# Designing a minibinder for a strand-and-loop surface of GreA

The binder covers a patch of strands and loops on transcription elongation factor GreA from Wolinella succinogenes. Methionine, valine, leucine and proline provide nonpolar surface there, interspersed with acidic side chains.

Target sequence: MQKEPMTIYGYEKLQRELKELKEVERPQIVKEIDIARGHGDLKENAEYHAAKERQLFIEARINELSEILSRTQVVDPATITHEKISFGSTFKVMDLDTEFVYEYTIVGAPESNPDRGFISFYSPLARQLIGKVPGDEINAKLPNGEIDYEVLEVYYKEISFE

Starting binder, 88 residues: QEEFERQLELLRQMYRAARRRDREAFEEAFRAFLQQGGITEEIRRAAEEFLRAFERYLAAGPEEEREAKREVRRAFLAALDAIERAHQ

Predicted complex (target, then binder):
């Protein structure tokens, strides 16, 4: 299986989440389980069972993040010239029918956030825009129809997932 | 907010005219744009630079055409940005 691309910003965010889970949340839930168990013969108590369910969630998330990070090829967008739309590029396009201008950034699948303009590298739109330069026009074939775009500008922009 | 939408509509008309190299349409939209309410000094300067970039594009020879078109795109985006900032 080839590694999946992710920007250094998303990678560091997930690393911080994994560290928090391993160093804070996991030890804390173990302590909470011990406290609930120490309340005597309340093995059927809701507190103990809720803590056990949360422990399972924490362990599942740790495993998920560990696997994602192990399969990640990290890309630092600041090291790219962005003369053409590439992984990690930010760019502006005009929808030639409505003439609205949109800003997008091509990111890894875990970093996708349509409301912020972060589109997955593997999305139909990103696949058709990779390699394009300012001035290029494309007819993007998308699941919900066709859209004509003009690429207006391609550049580096620091990414925030806040 | 109707000011914001009207400014954007006219700016888009200017860019459409520029893509078509249609001087008359551009100048008509430009004059209407300057008559809108809410045109700050920053917006007006950006629109005037957009006109100048378009005029350079119309006058450009083969060797200058690519750069002149790039300047038109940048001037359009700068004017768009000025309008958006004014309505923050």
């Amino acid at each position: 299986m080839q590694k999946e691309p992710m920007t250094i910003y998303g990678y560091e965010k997930l690393q911080r989440e994994l560290k928090e889970l391993k160093e804070v949340e996991r030890p804390q839930i173990v302590k909470e389980i011990d406290i609930a168990r120490g309340h005597g013969d309340l093995k059927e108590n809701a507190e103990y069972h809720a803590a056990k369910e949360r422990q399972l969630f924490i362990e599942a998330r740790i495993n998920e993040l560990s696997e994602i990070l192990s399969r990640t090829q990290v890309v630092d967008p600041a090291t790219i010239t962005h003369e053409k739309i590439s992984f990690g590029s930010t760019f502006k396009v005009m929808d030639l029918d409505t003439e609205f201008v949109y800003e997008y950034t091509i990111v890894g699948a875990p970093e996708s956030n349509p409301d912020r303009g972060f589109i997955s590298f593997y999305s139909p739109l990103a696949r058709q825009l990779i390699g394009k330069v300012p001035g290029d026009e494309i007819n993007a074939k998308l699941p919900n129809g066709e859209i004509d775009y003009e690429v207006l500008e391609v550049y580096y922009k620091e990414i925030s997932f806040e | 907010q109707e000011e914001f939408e009207r400014q954007l509509e006219l700016l888009r008309q200017m860019y459409r005219a520029a893509r078509r190299r249609d001087r008359e349409a551009f100048e008509e939209a430009f004059r209407a744009f300057l008559q809108q309410g809410g045109i700050t000094e920053e917006i007006r300067r950006a629109a005037e630079e957009f006109l100048r970039a378009f005029e350079r594009y119309l006058a450009a020879g083969p060797e200058e055409e690519r750069e002149a078109k790039r300047e038109v795109r940048r001037a359009f985006l700068a004017a768009l940005d000025a309008i958006e900032r004014a309505h923050q």

Every structure and outcome here is a computer prediction, and none has been measured. Each mutant is built from and compared with the parent, the best design up to that point. Substitutions are always in the binder, and target residues are marked as such.

## The margins of the interface

Problem 1. Gln1, in a loop, has no lasting contact with the target. Is glutamine 1 to serine an upgrade over the parent for binding?

Solution. No, it is predicted to be a sideways move, and the parent stays. Ser1 is equally uninvolved, and Arg12 loses a hydrogen bond to the backbone of target Glu99 at no apparent cost.

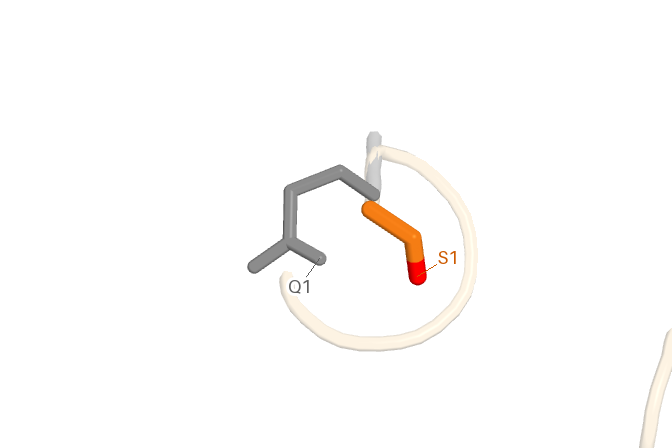
Glutamine 1 to serine, old side chain gray and new orange, with no target residue (blue in other close-ups) near enough to draw. These views use one predicted model apiece and draw its polar contacts as dashes; the text counts only contacts that most of the models share.

Problem 2. Phe4 in helix 1, Ile39 in a loop and Glu63 in helix 4 all lie outside the interface. How would binding shift with phenylalanine 4 to tyrosine, isoleucine 39 to valine and glutamate 63 to alanine?

Solution. It is expected to weaken, so the parent stays. None of the new residues engages the target, leaving the loss unexplained by contacts.

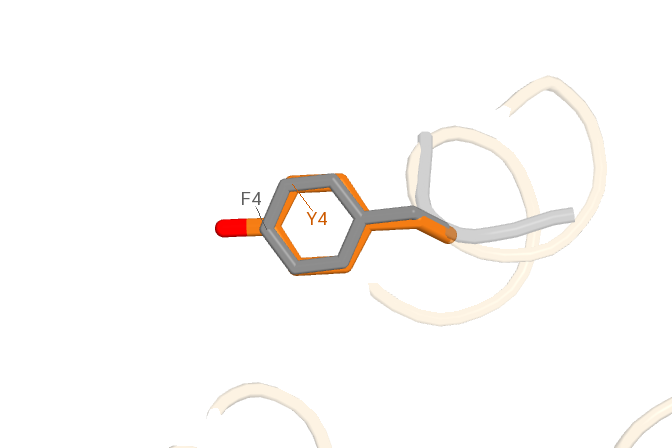
Phenylalanine 4 to tyrosine, with no target residue in range.

## Around the target's strands and proline loop

Problem 3. In helix 1, Glu3 makes no contact, while Tyr15 rests against target Met94, Glu150 and Leu152 and hydrogen-bonds to that glutamate. Arg73 in helix 4 touches target Pro134 and Leu152. How does a mutant with glutamate 3 to asparagine, tyrosine 15 to glycine and arginine 73 to isoleucine stack up?

Solution. It is ahead in predicted binding and becomes the parent. Asn3 and Gly15 make no stable contact, and Ile73 lies against target Leu152. Lys69 now reaches target Gly135 and Arg70 meets target Pro134, while Arg12 and Arg19 lose some contacts. Isoleucine plausibly suits its nonpolar neighbor, but no single substitution can take the credit.

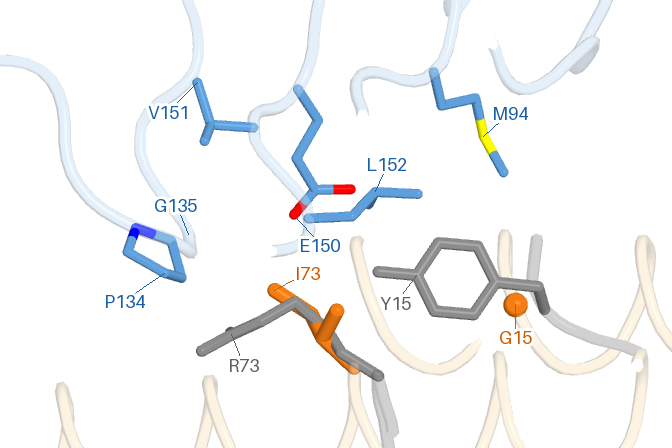
Arginine 73 to isoleucine and tyrosine 15 to glycine, with target Met94, Pro134, Glu150 and Leu152.

Problem 4. Gln35 in helix 2 is off the interface. Is glutamine 35 to arginine better, worse or the same for binding?

Solution. About the same, by prediction, so it is not kept. Arg35 also stays clear of the target, though a few contacts shift elsewhere.

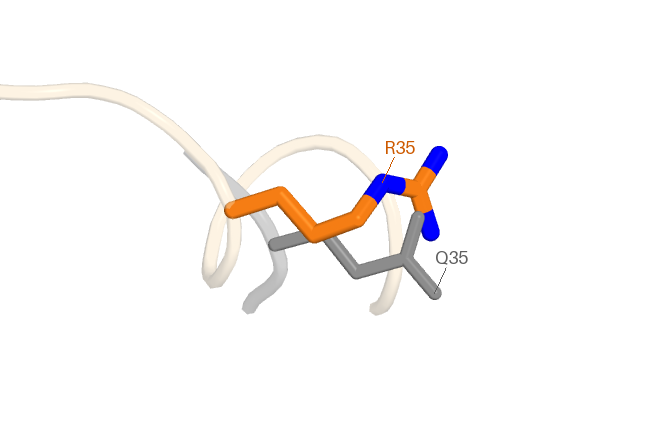
Glutamine 35 to arginine, with no target residue nearby.

Problem 5. Arg70 in helix 4 leans on target Pro134. Is arginine 70 to asparagine an upgrade?

Solution. No, it is a large predicted downgrade, and the parent stays. The mutant cannot be placed reliably on the target. Asparagine may be too short and polar to cover the proline ring.

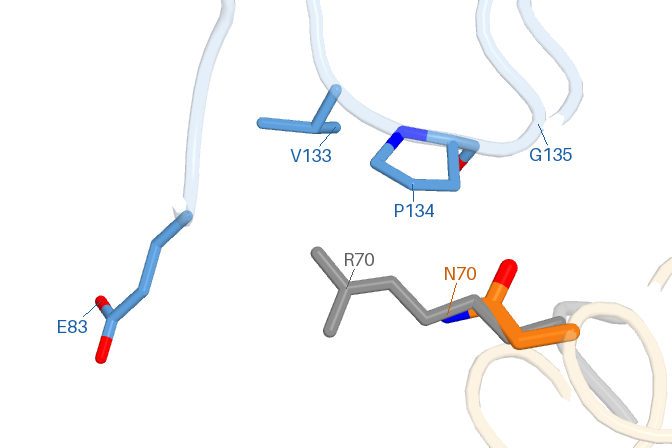
Arginine 70 to asparagine, with target Val133, Pro134 and Gly135.

Problem 6. Gly15 has no steady partner on the target. How would binding shift with glycine 15 to tyrosine?

Solution. It is expected to strengthen, and this mutant becomes the parent. Tyr15 covers target Met94 and hydrogen-bonds to target Glu150, and Arg19 regains a salt bridge to target Glu137. A ring tipped with a hydroxyl seems to suit this mixed surface, so mutant 3 probably gained despite its glycine.

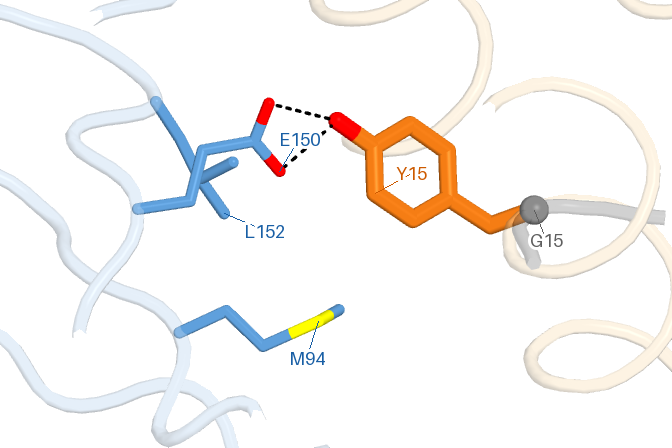
Glycine 15 to tyrosine, with target Met94, Glu150 and Leu152.

## The acidic residues and their nonpolar neighbors

Problem 7. In helix 1, Arg12 lies against target Glu99 and Phe100, and Arg16 forms a salt bridge with target Glu99. Lys69 in helix 4 pairs with target Glu150. How does a mutant with arginine 12 to histidine, arginine 16 to lysine and lysine 69 to glutamate stack up?

Solution. It falls far behind in predicted binding and is dropped. His12 and Lys16 still reach target Glu99, but Glu69 loses the salt bridge and only grazes target Gly135. Repulsion between acids is a plausible cause, though the other substitutions may contribute.

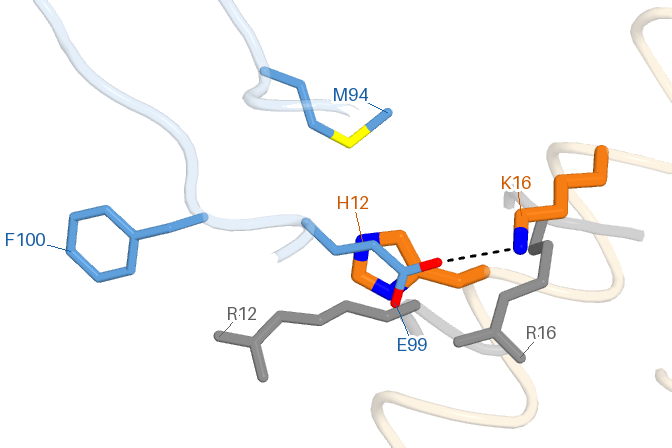
Arginine 12 to histidine and arginine 16 to lysine, with target Met94, Glu99 and Phe100.

Problem 8. Arg66 in helix 4 forms a salt bridge with target Asp136. Is arginine 66 to tyrosine better, worse or the same?

Solution. Computed binding is about the same, and the parent stays. Tyr66 hydrogen-bonds to the backbone of target Pro134 while Arg70 loses its own bond there, perhaps an even trade.

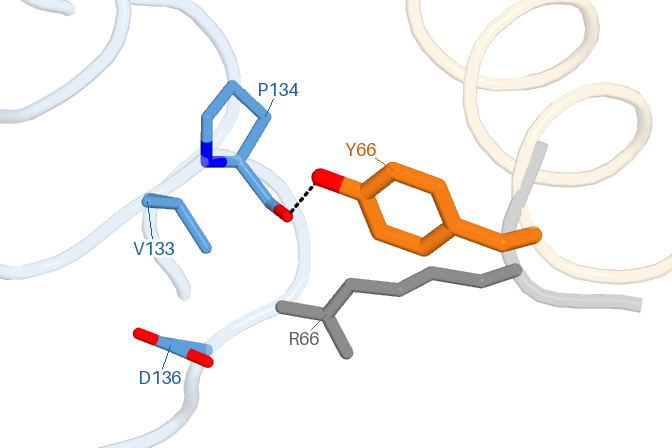
Arginine 66 to tyrosine, with target Val133, Pro134 and Asp136.

Problem 9. Arg70 rests on target Pro134 and hydrogen-bonds to its backbone. Is arginine 70 to leucine an upgrade?

Solution. Yes, it is a predicted upgrade and becomes the parent. Leu70 keeps the packing without the hydrogen bond. The proline apparently favors a hydrocarbon surface, which leucine and the stem of arginine supply better than asparagine does.

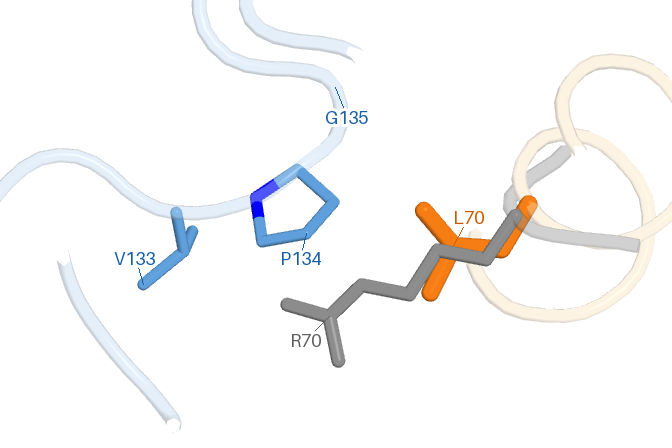
Arginine 70 to leucine, with target Val133, Pro134 and Gly135.

Problem 10. Arg12 touches target Glu99 and Phe100, Tyr15 meets target Met94 and Glu150, and Arg16 pairs with target Glu99. How would binding shift with arginine 12 to glycine, tyrosine 15 to arginine and arginine 16 to asparagine?

Solution. It is expected to weaken greatly, so the parent stays. Gly12 hardly reaches the target, and Asn16 hydrogen-bonds to target Glu99 and the backbone of target Leu96. Arg15 bridges to target Glu150, but Arg19 and Lys69 lose their bridges to it. The new contacts may simply displace more useful ones.

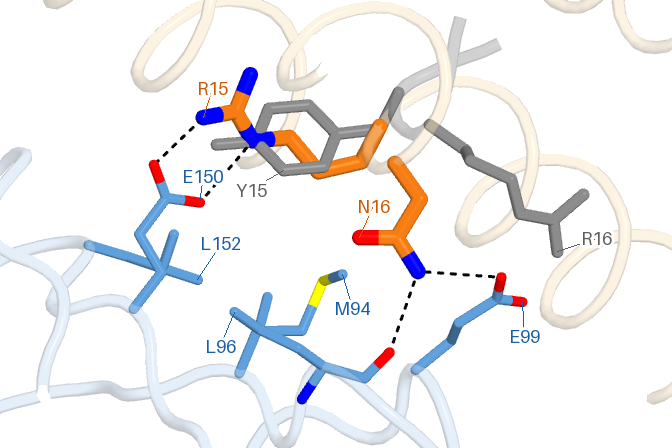
Tyrosine 15 to arginine and arginine 16 to asparagine, with target Met94, Leu96, Glu99 and Glu150.

Problem 11. Tyr15 sits on target Met94 and hydrogen-bonds to target Glu150. How does tyrosine 15 to leucine stack up?

Solution. It is far behind in modelled binding and is dropped. Leu15 touches target Met94 and Glu99 but loses target Glu150, and Arg12 loses its packing. Since glycine is tolerated in mutant 3, the missing hydrogen bond may be only part of the cause: branched leucine may also shift helix 1.

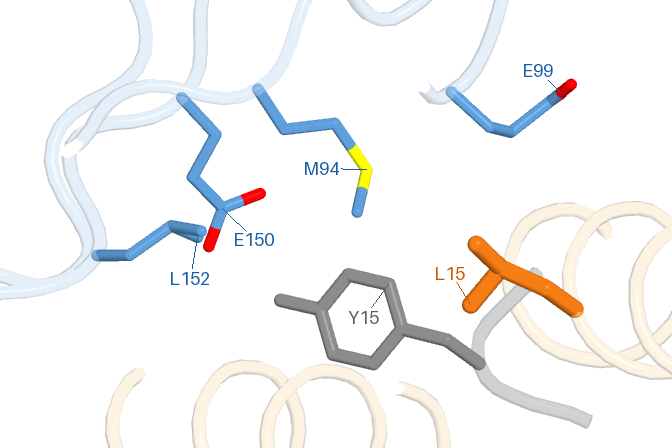
Tyrosine 15 to leucine, with target Met94, Glu99, Glu150 and Leu152.

## Along the binder's helix 4

Problem 12. Leu80 rests against target Val101. Is leucine 80 to methionine better, worse or the same?

Solution. Predicted binding is about the same, so leucine stays. Met80 covers the same valine, and Asp81 gains a salt bridge to target Lys92. Either nonpolar side chain seems adequate here.

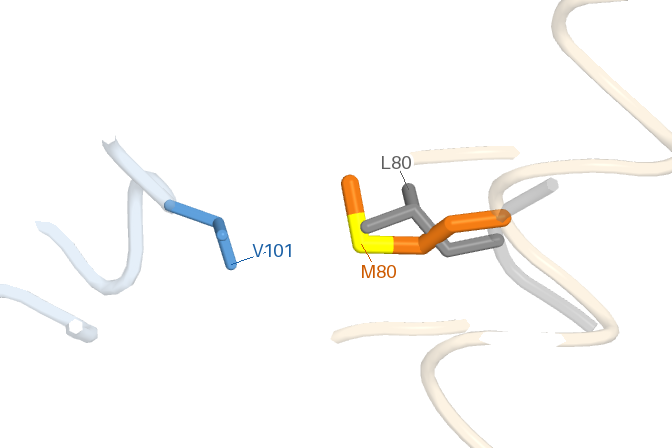
Leucine 80 to methionine, with target Val101.

Problem 13. In the Leu70 parent, Arg66 hydrogen-bonds to the backbone of target Pro134. Is arginine 66 to tyrosine an upgrade in this setting?

Solution. No, it is again a sideways move in the predictions and is not kept. Tyr66 bonds to the same backbone. The salt bridge from Lys69 to target Glu150 disappears without evident net cost.

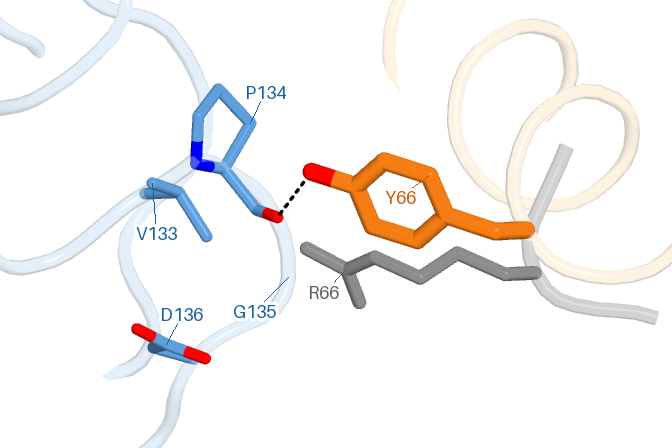
Arginine 66 to tyrosine, with target Pro134, Gly135 and Asp136.

Problem 14. Arg20 in helix 1 and Ala46 in helix 3 lack stable contacts, while Arg66 bonds to target Pro134. How would binding shift with arginine 20 to lysine, alanine 46 to valine and arginine 66 to tyrosine?

Solution. It is not expected to shift, and the parent stays. Lys20 and Val46 remain off the interface, and Tyr66 again preserves the backbone hydrogen bond.

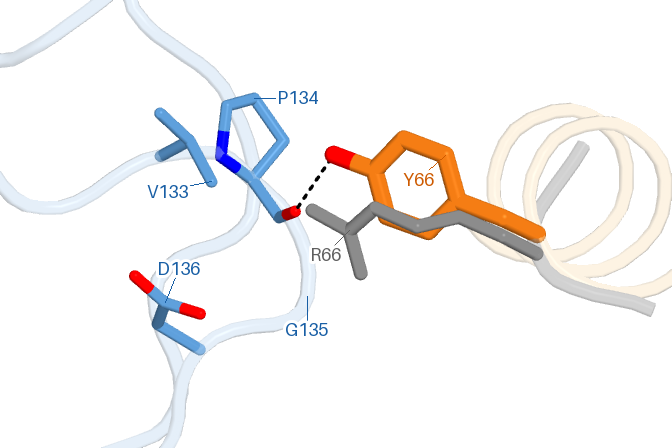
Arginine 66 to tyrosine, beside target Val133 through Asp136.

Problem 15. Lys69 forms a salt bridge with target Glu150. How does lysine 69 to asparagine stack up?

Solution. It is far behind in predicted binding and is dropped. No dependable bound structure emerges. Mutants 13 and 14 lose the bridge yet stay level, so lysine's charge near this acidic patch may matter more than that particular pairing.

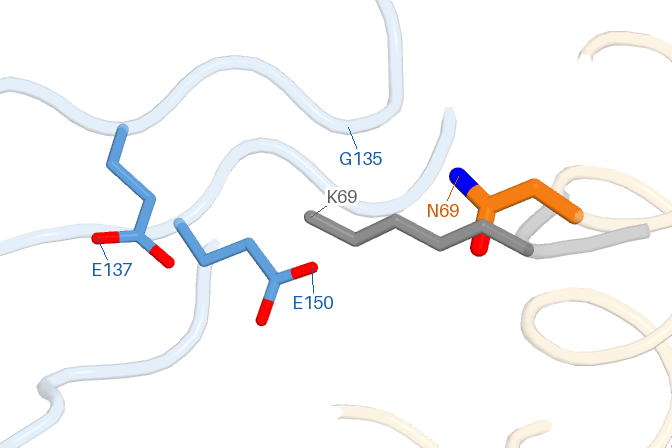
Lysine 69 to asparagine, with target Gly135, Glu137 and Glu150.

Problem 16. Arg12 touches target Glu99 and Phe100, while Arg16 and Lys69 pair with target Glu99 and Glu150 respectively. Is a mutant with arginine 12 to leucine, arginine 16 to tyrosine and lysine 69 to tyrosine better, worse or the same?

Solution. Computed binding is far worse, and the parent stays. The placement is too uncertain to read contacts from. Removing three positive charges opposite an acidic surface is a likely cause, though their shares cannot be separated.

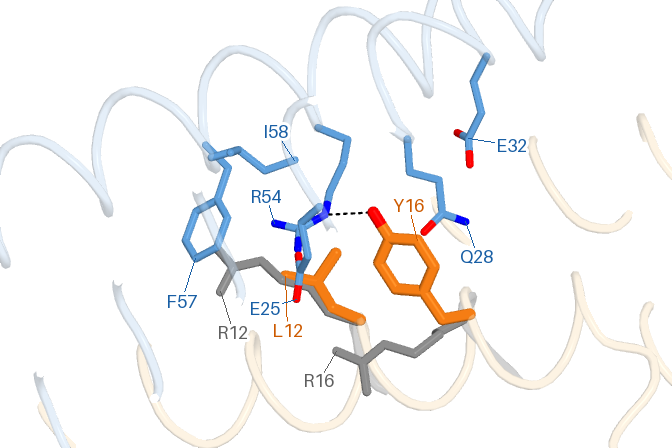
Arginine 16 to tyrosine and arginine 12 to leucine, with the parent overlaid on the new pose near target Glu25, Gln28, Glu32, Arg54, Phe57 and Ile58.

Problem 17. The parent's Lys69 pairs with target Glu150. Is lysine 69 to phenylalanine an upgrade?

Solution. No, it is a large predicted downgrade, and lysine stays. Again the binder finds no reliable position, suggesting that nonpolar bulk cannot replace the charge.

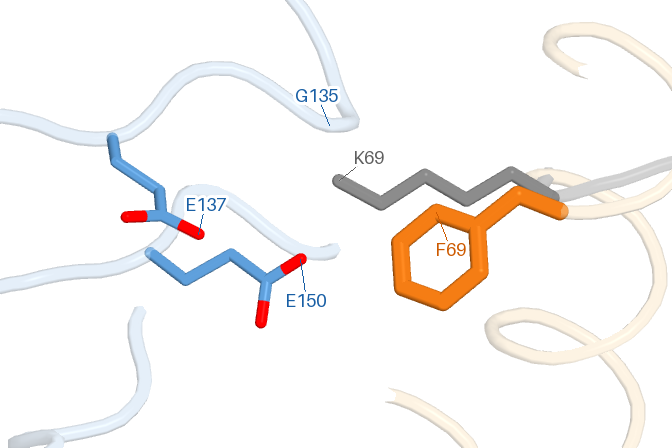
Lysine 69 to phenylalanine, with target Gly135, Glu137 and Glu150.

## The whole interface

The best design is mutant 9: QENFERQLELLRQMYRAARRRDREAFEEAFRAFLQQGGITEEIRRAAEEFLRAFERYLAAGPEEEREAKLEVIRAFLAALDAIERAHQ

It carries glutamate 3 to asparagine, arginine 70 to leucine and arginine 73 to isoleucine, with Tyr15 as in the start. Its interface is confidently modelled, and its predicted binding is far better than the starting binder's.

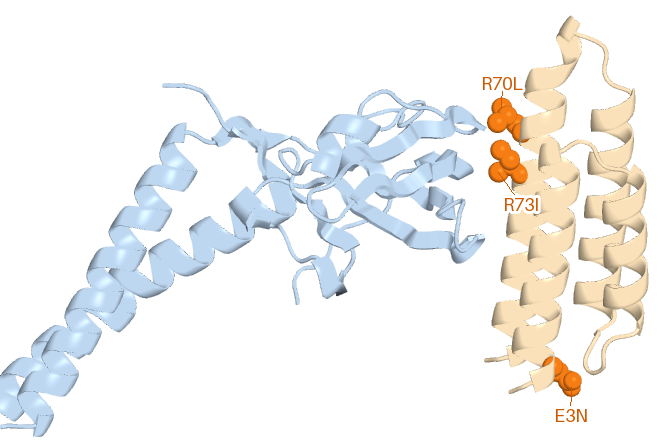
The final complex, target pale blue and binder pale orange, with side chains that differ from the start as orange spheres.

On helix 1, the predictions favor tyrosine at 15, spanning target Met94 and Glu150. Arg12, Arg16 and Arg19 face the target's glutamates, although the first two are varied only in combinations and Arg19 is untested.

On helix 4, they favor positively charged lysine at 69 and leucine at 70 against target Pro134. Nonpolar Ile73, Phe76, Leu77 and Leu80 cover target Met94, Val101 and Leu152. Position 80 also accepts methionine, and position 66 takes either arginine or tyrosine.

The predictions argue against neutral or acidic replacements for Lys69, a short polar residue at 70, leucine at 15, and stripping several positive charges from the binding face.